# Designing a minibinder against a bis(5'-nucleosyl)-tetraphosphatase

The target is an asymmetrical bis(5'-nucleosyl)-tetraphosphatase, or possibly one domain of it, from an unclassified Candidatus Omnitrophota bacterium.

Target sequence: MNKEFSAGAVIFKKESANIFFLIIYSSRNKIWGFPKGHLEQGETAKEAAIREIKEEVGFENLHFIDGFKEKVMYETTSKRPPFKGEKIEKYVTYFLCEIKNQDIIVDGREITDYKFLPLDKAERMIRFRNLAILLRRAYDFLQGM

Starting binder, 66 residues: MELEEVLEFELRLRTKDGIKVFLVVIYRDEDTGELLADVFGDPDVSDNDMYTAAEKAKKVIDLLEQ

Predicted starting complex, target first:
Amino acid sequence: MNKEFSAGAVIFKKESANIFFLIIYSSRNKIWGFPKGHLEQGETAKEAAIREIKEEVGFENLHFIDGFKEKVMYETTSKRPPFKGEKIEKYVTYFLCEIKNQDIIVDGREITDYKFLPLDKAERMIRFRNLAILLRRAYDFLQGM
Amino acid sequence: MELEEVLEFELRLRTKDGIKVFLVVIYRDEDTGELLADVFGDPDVSDNDMYTAAEKAKKVIDLLEQ
């Protein structure tokens, strides 16, 4: 089975004692999730995450939280060349990133909405268990710092 | 896509760098009836460890379909 590789991040901000997670709406996939995208030739996962987050939501000053890197695999139907329409194994590396004092500028075509939500509300918006588990792991990681 | 969770289990792999733990969730796509695996590994697992875990998750799917 062919493999596709992507990278992205769980993004949060702090307001006083509260943590708010960024979730974004993909119009193509019709789901709430996290920014991510395919690795380009020669990129590390971290480089790809930085590039894709800037492209999708306009952030430039990401503060990567040391010690959080989650690797997930899931099977899906590819939506991009060269494997479009084929069942593939998708491998995604997720980092954990803090932002401060930055406006969101979604690309408006692939990503059409966003929210900053506390954990419980973000979990209710995320319908896929893999993304909900990732979010809970991110929250638990932050609480143990 | 509507997913129904069928099975969830912990996979423990002995690697050269010690025991690595993976969470495996097997879903049924309610539209197609197909079984699909999700795999979540410990922090800092290697890509090869993820490939091994994915292969083992797919073998569990094969057993479920017998």

The site includes a target strand running from Glu70 to Glu75, with Lys3, Phe5, Glu89 and Tyr91 on nearby strands. It also takes in the loop from Gly67 to Lys69, and a loop and helix spanning Arg127 to Arg137.

Every structure and every verdict on binding here comes from computation, not experiment. Each round changes the best binder so far, called the reference, and is compared with it.

## Round 1: D38R and Y51L

What happens with D38R in the binder's third strand and Y51L in its helix? Predicted affinity decreases sharply.

In the reference, binder Asp38 lies against target Tyr74 and hydrogen-bonds to Asn130, while binder Tyr51 rests on target Lys3, Phe5 and Tyr91. The variant cannot be placed reliably. Reversing a charge or removing an aromatic ring could each be responsible.

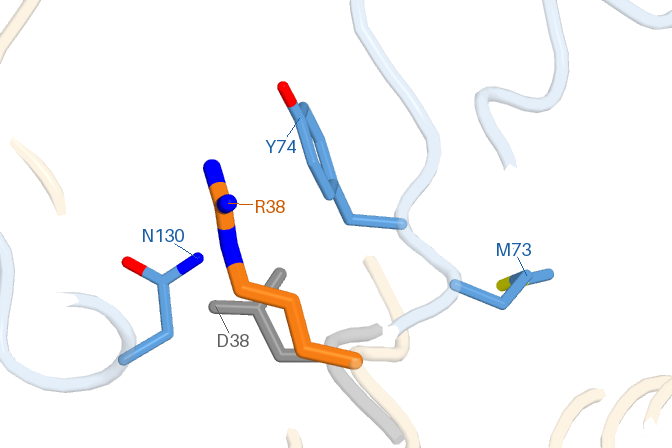
D38R near target Met73, Tyr74 and Asn130, with the old side chain gray, the new one orange and target residues blue. In every panel, a dashed line is a polar contact in that particular model; the discussion ignores those that don't recur across predictions.

## Round 2: V39Y

How does V39Y, in the third strand, fare? It ranks lower.

Binder Val39 pairs its backbone with target Met73 and also packs against that residue. With tyrosine, no dependable complex emerges. Valine suits strands well, and the larger ring may crowd this pairing.

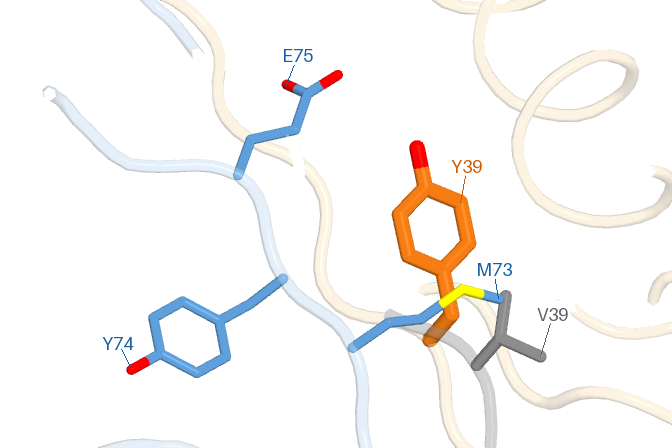
V39Y beside target Met73, Tyr74 and Glu75.

## Round 3: E8D and V45Y

What about E8D in the first strand, with V45Y in a loop? The pair is predicted to be very harmful.

Binder Glu8 forms a salt bridge with target Arg129, and the backbone of binder Val45 hydrogen-bonds to target Lys71. The variant's position is uncertain, so either aspartate's shorter reach or tyrosine's bulk might be the cause.

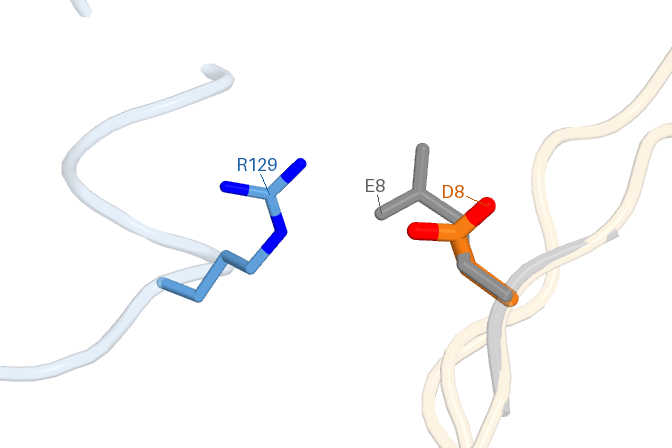
E8D near target Arg129, with the variant laid onto the earlier design's pose.

## Round 4: L3E

What does L3E do near the binder's amino terminus? Predicted affinity increases, and this design becomes the reference.

Binder Leu3 packs against target Phe128. Glutamate keeps that contact and adds hydrogen bonding with Arg129, including its backbone, while binder Met1 settles against target Arg129 and Ala132. An acid plausibly suits this arginine-rich corner. The gain comes even though binder Glu8 loses its salt bridge and binder Ala37 its hydrogen bonds to target Glu75.

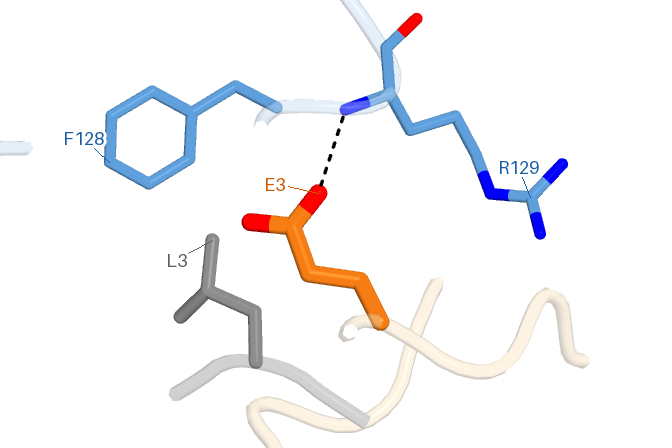
L3E beside target Phe128 and Arg129.

## Round 5: M50V

Where does M50V, in the helix, leave the design? It ranks far worse.

Binder Met50 nestles among target Lys71, Val72, Met73 and Tyr91. With valine, the model finds no convincing arrangement. A short, branched side chain probably cannot fill the space that flexible methionine reaches, and it is also less suited to a helix.

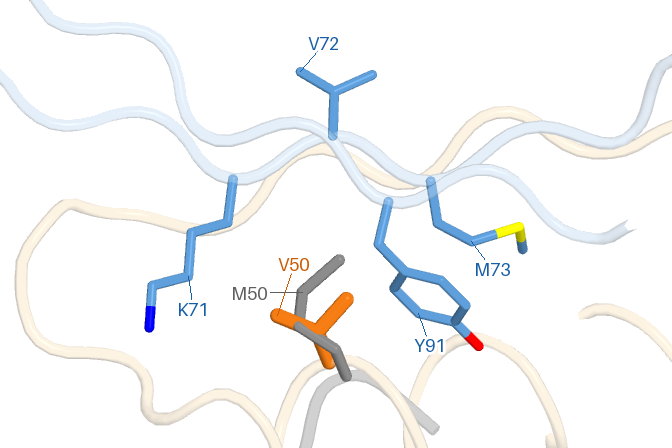
M50V among target Lys71, Val72, Met73 and Tyr91.

## Round 6: V39T

And V39T, in the third strand? It is predicted to be strongly deleterious.

Threonine has nearly valine's shape but swaps a methyl for a hydroxyl, and the binder's placement becomes unreliable. Size alone therefore seems insufficient: the contact with target Met73 appears to call for something both compact and nonpolar.

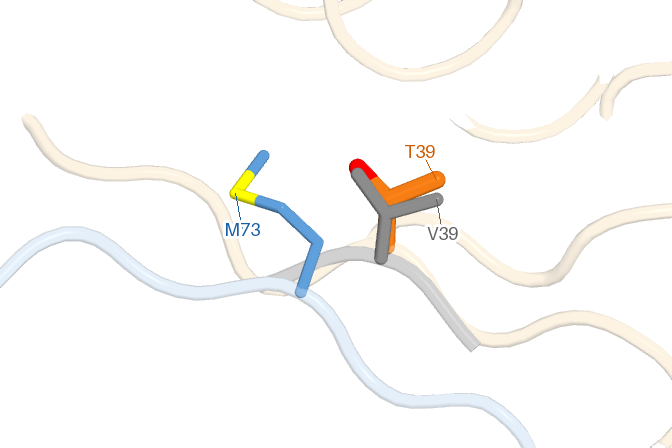
V39T beside target Met73, with the variant laid onto the earlier design's pose.

## Round 7: E34K and F40I

How do E34K and F40I, both in the third strand, perform? Together they rank higher and are carried forward.

Binder Glu34 has a salt bridge to target Lys87, whereas the new lysine has no lasting partner. Binder Ile40 touches the same target residues as phenylalanine: Val72, Asn130 and Ile133. Binder Glu8 regains target Arg129 and binder Leu23 meets target Ile133, though binder Met1 and Glu3 give up some of their recent contacts. Isoleucine's preference for strands may help, but neither change is tested alone.

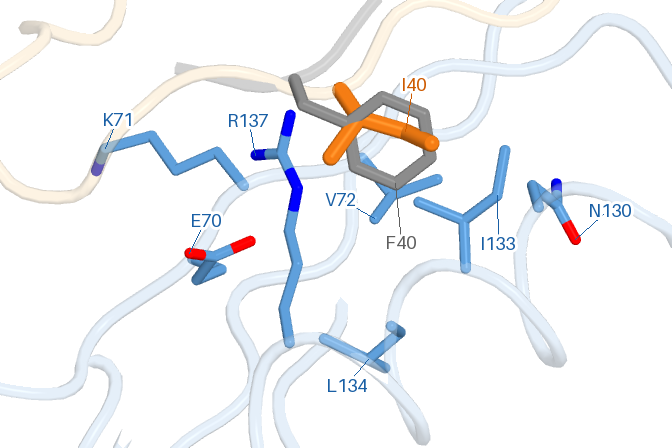
F40I amid target residues including Val72, Asn130, Ile133 and Arg137.

## Round 8: P43N and Y51F

What follows from P43N in a loop and Y51F in the helix? The combination is predicted to be beneficial, giving a new reference.

Binder Pro43 leans on target Glu70; asparagine instead hydrogen-bonds to the backbone of Gly67 and Lys69, which proline's side chain cannot do. Binder Phe51 keeps tyrosine's contacts with target Lys3, Phe5 and Tyr91, so the hydroxyl looks dispensable. Binder Glu3 leaves target Phe128. The new hydrogen bonds are a tempting explanation, but the credit belongs to the pair.

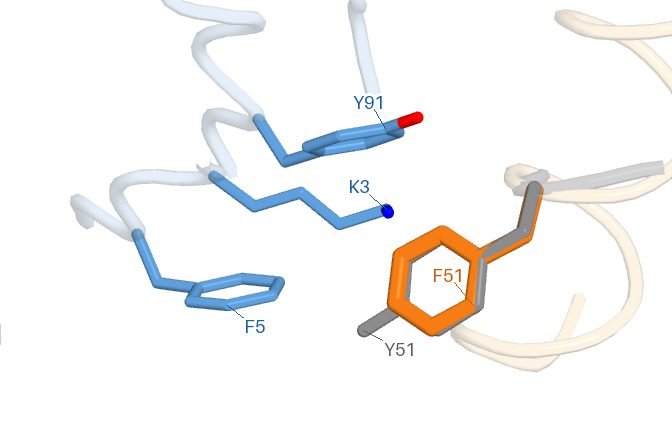
Y51F against target Lys3, Phe5 and Tyr91.

## Round 9: L23V and D47S

What is the effect of L23V in the second strand and D47S in the helix? Predicted affinity decreases greatly.

In the reference, binder Leu23 touches target Ile133 and binder Asp47 forms a salt bridge with target Lys71. The variant has no trustworthy placement. A shorter hydrophobic reach, a missing charge, or both could account for this.

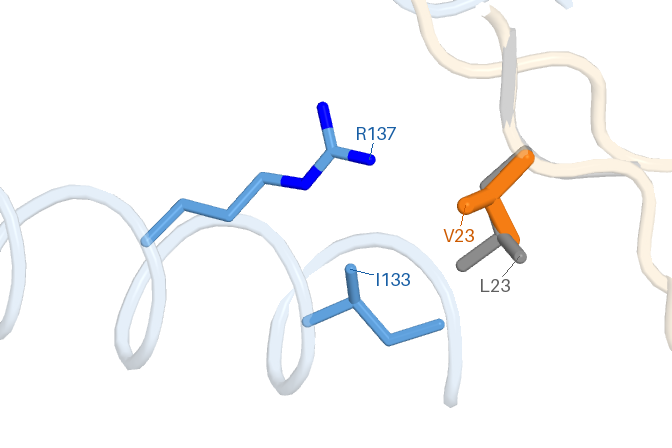
L23V near target Ile133 and Arg137, with the variant laid onto the earlier design's pose.

## Round 10: E8R and A37L

Where do the strand changes E8R and A37L land? They rank worse.

Binder Ala37 only grazes target Met73 and Tyr74, while leucine packs against Met73 and Glu75 and restores backbone bonding to Glu75. However, binder Arg8 puts a positive charge beside target Arg129, replacing a salt bridge. Binder Asp38 and Val45 also lose their hydrogen bonds to target Asn130 and Lys71. Repulsion and these losses may outweigh the added contacts.

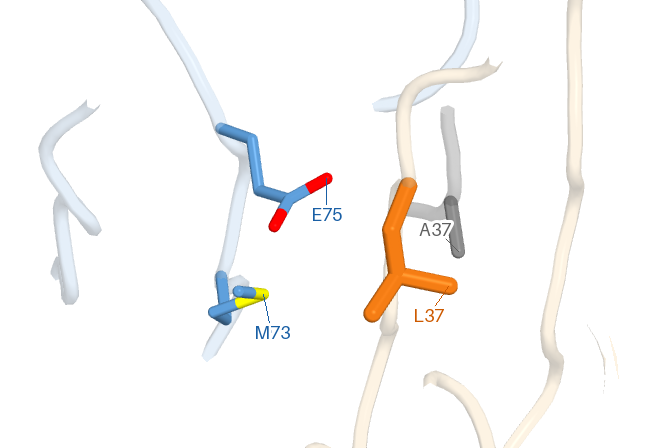
A37L beside target Met73 and Glu75.

## Round 11: D47Y

What does the helix change D47Y do? It ranks much lower.

Tyrosine cannot reproduce the salt bridge from binder Asp47 to target Lys71, and no reliable complex is found. This single change shows that the position matters, though added bulk could contribute alongside the lost charge.

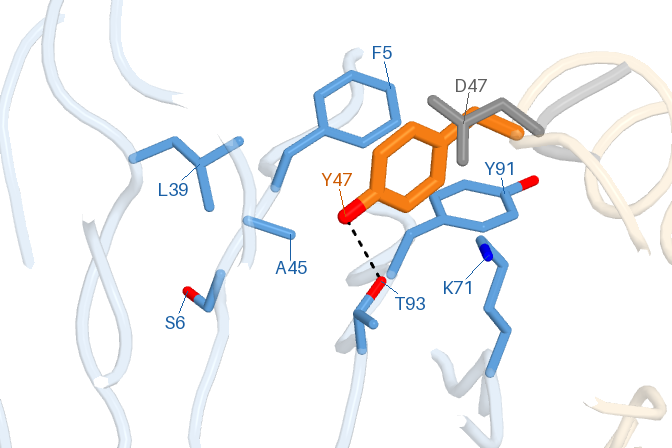
D47Y with surrounding target residues including Phe5, Lys71 and Tyr91.

## Round 12: E2A

How about E2A, at the amino terminus? It is predicted to be neutral, and the reference stays.

Binder Glu2 forms a salt bridge with target Arg127, while alanine makes no persistent contact. Binder Glu3 returns to target Phe128. Either this compensates, or a bridge at the end of the chain contributes little.

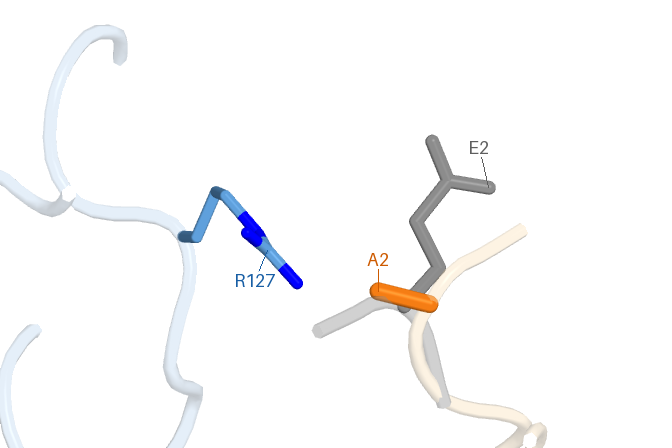
E2A near target Arg127.

## Round 13: E2I and V39E

What comes of combining E2I with V39E? Predicted affinity decreases steeply.

Binder Ile2 trades the salt bridge for packing against target Arg127. Binder Glu39 retains backbone pairing with target Met73 but no longer packs against it, and binder Ala54 loses Met73 too. Since the Glu2 bridge is expendable in round 12, suspicion falls on placing a charge at position 39, although this round does not isolate it.

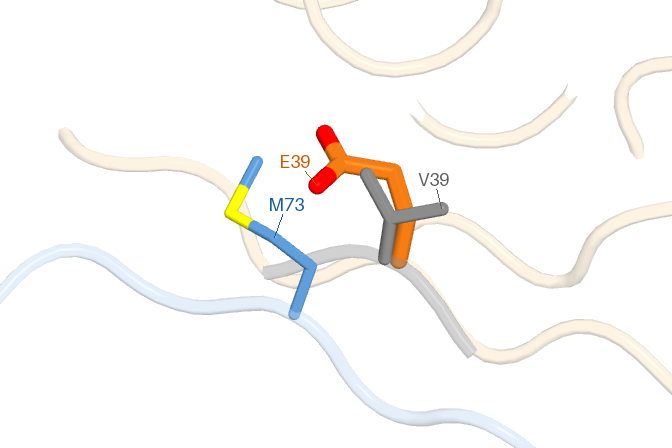
V39E beside target Met73.

## Round 14: L23D and F51L

How does the design respond to L23D and F51L? The pair is predicted to be deleterious.

Binder Asp23 still touches target Ile133 and adds a salt bridge to Arg137. Binder Leu51 keeps target Lys3 and Tyr91 but loses Phe5. Elsewhere, binder Glu5 loses its bridge to target Arg129, and binder Val45 stops packing on target Lys71. Lost aromatic packing may be the cost, or an acid may sit poorly beside Ile133.

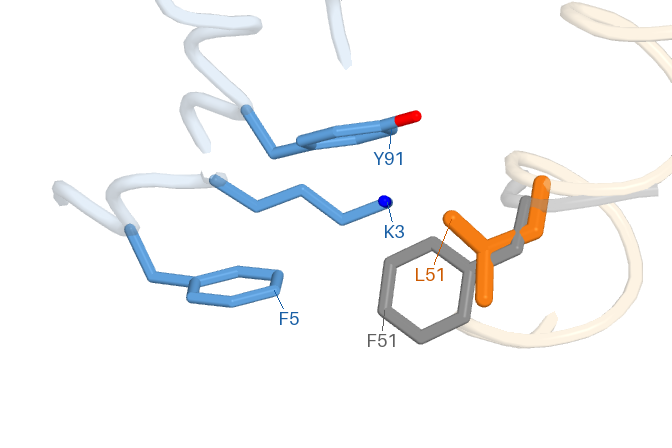
F51L near target Lys3, Phe5 and Tyr91.

## Round 15: V25S and D47L

What about V25S in the second strand, together with D47L? The variant ranks lower.

Binder Val25 brushes target Arg129 and Ile133; serine brushes only Arg129. Binder Leu47 packs against target Phe5, Lys71 and Tyr91 but gives up the salt bridge. Every variant lacking Asp47 loses ground, which suggests its charge matters, although serine may also weaken the binder's strand here.

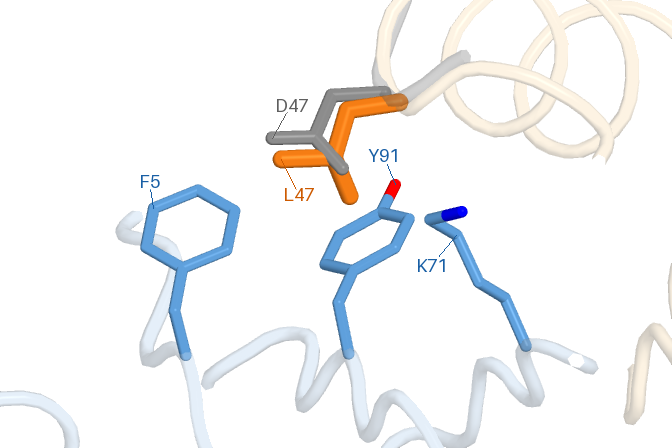
D47L among target Phe5, Lys71 and Tyr91.

## Round 16: N43W and K58Q

What happens with N43W in the loop and K58Q in the helix? They are predicted to be highly harmful.

Binder Trp43 packs against target Lys69 and pairs with its backbone, but asparagine's bond to Gly67 is gone. Binder Gln58 has no stable contact where lysine has a salt bridge to target Glu89. Either loss could drive the decline.

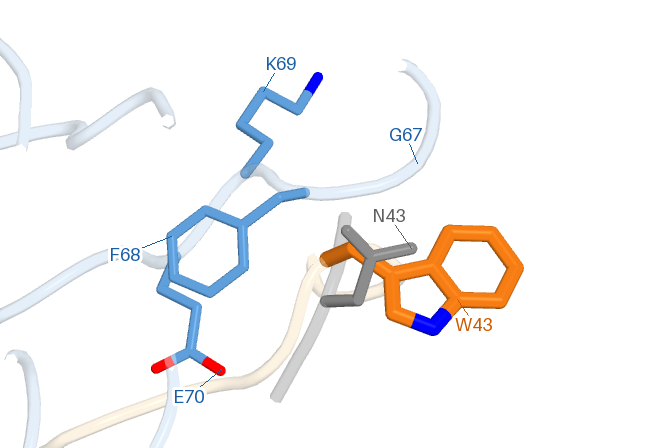
N43W beside target Gly67, Phe68, Lys69 and Glu70.

## Round 17: K58R

How does K58R fare in the helix? It ranks about the same, so the reference stays.

Binder Arg58 preserves lysine's salt bridge to target Glu89, suggesting that either long, positive side chain serves.

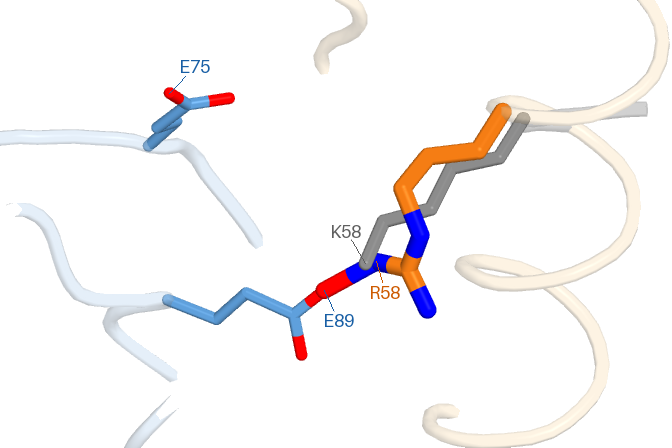
K58R near target Glu75 and Glu89.

## What this target wants from a binder

The best design is the reference from round 8, carrying L3E, E34K, F40I, P43N and Y51F. It ranks far higher than the start, and its interface is predicted with confidence.

Final binder: MEEEEVLEFELRLRTKDGIKVFLVVIYRDEDTGKLLADVIGDNDVSDNDMFTAAEKAKKVIDLLEQ

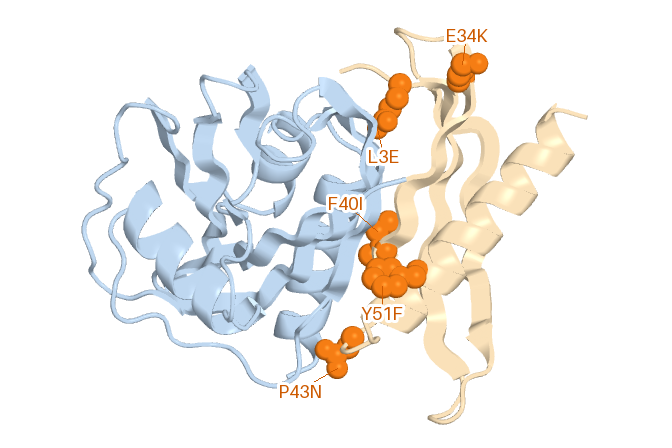
The final complex, with the target pale blue, the binder pale orange and side chains that differ from the start as orange spheres.

The predictions favor a binder whose backbone pairs along the target's edge, with Val39, Gly41 and Asp44 bonding to target Met73, Lys71 and Lys69. They favor compact, nonpolar valine at binder position 39 and long, flexible methionine at 50, both against target Met73. On evidence from paired changes, they also favor binder Ile40 against target Val72, an aromatic ring at 51 against target Phe5 and Tyr91, and hydrogen bonds from binder Asp38 and Asn43.

Around this center, the preferred charges complement the target: binder Asp47 for target Lys71, binder glutamates at 3, 5 and 8 for target Arg129, and lysine or arginine at binder position 58 for target Glu89. Binder Glu2 appears optional.

The predictions argue against bulky or polar residues at binder position 39, shortening Met50, replacing Asp47 and, more tentatively, a positive charge facing target Arg129. A new contact is not enough in itself, since several variants gain one and still rank lower.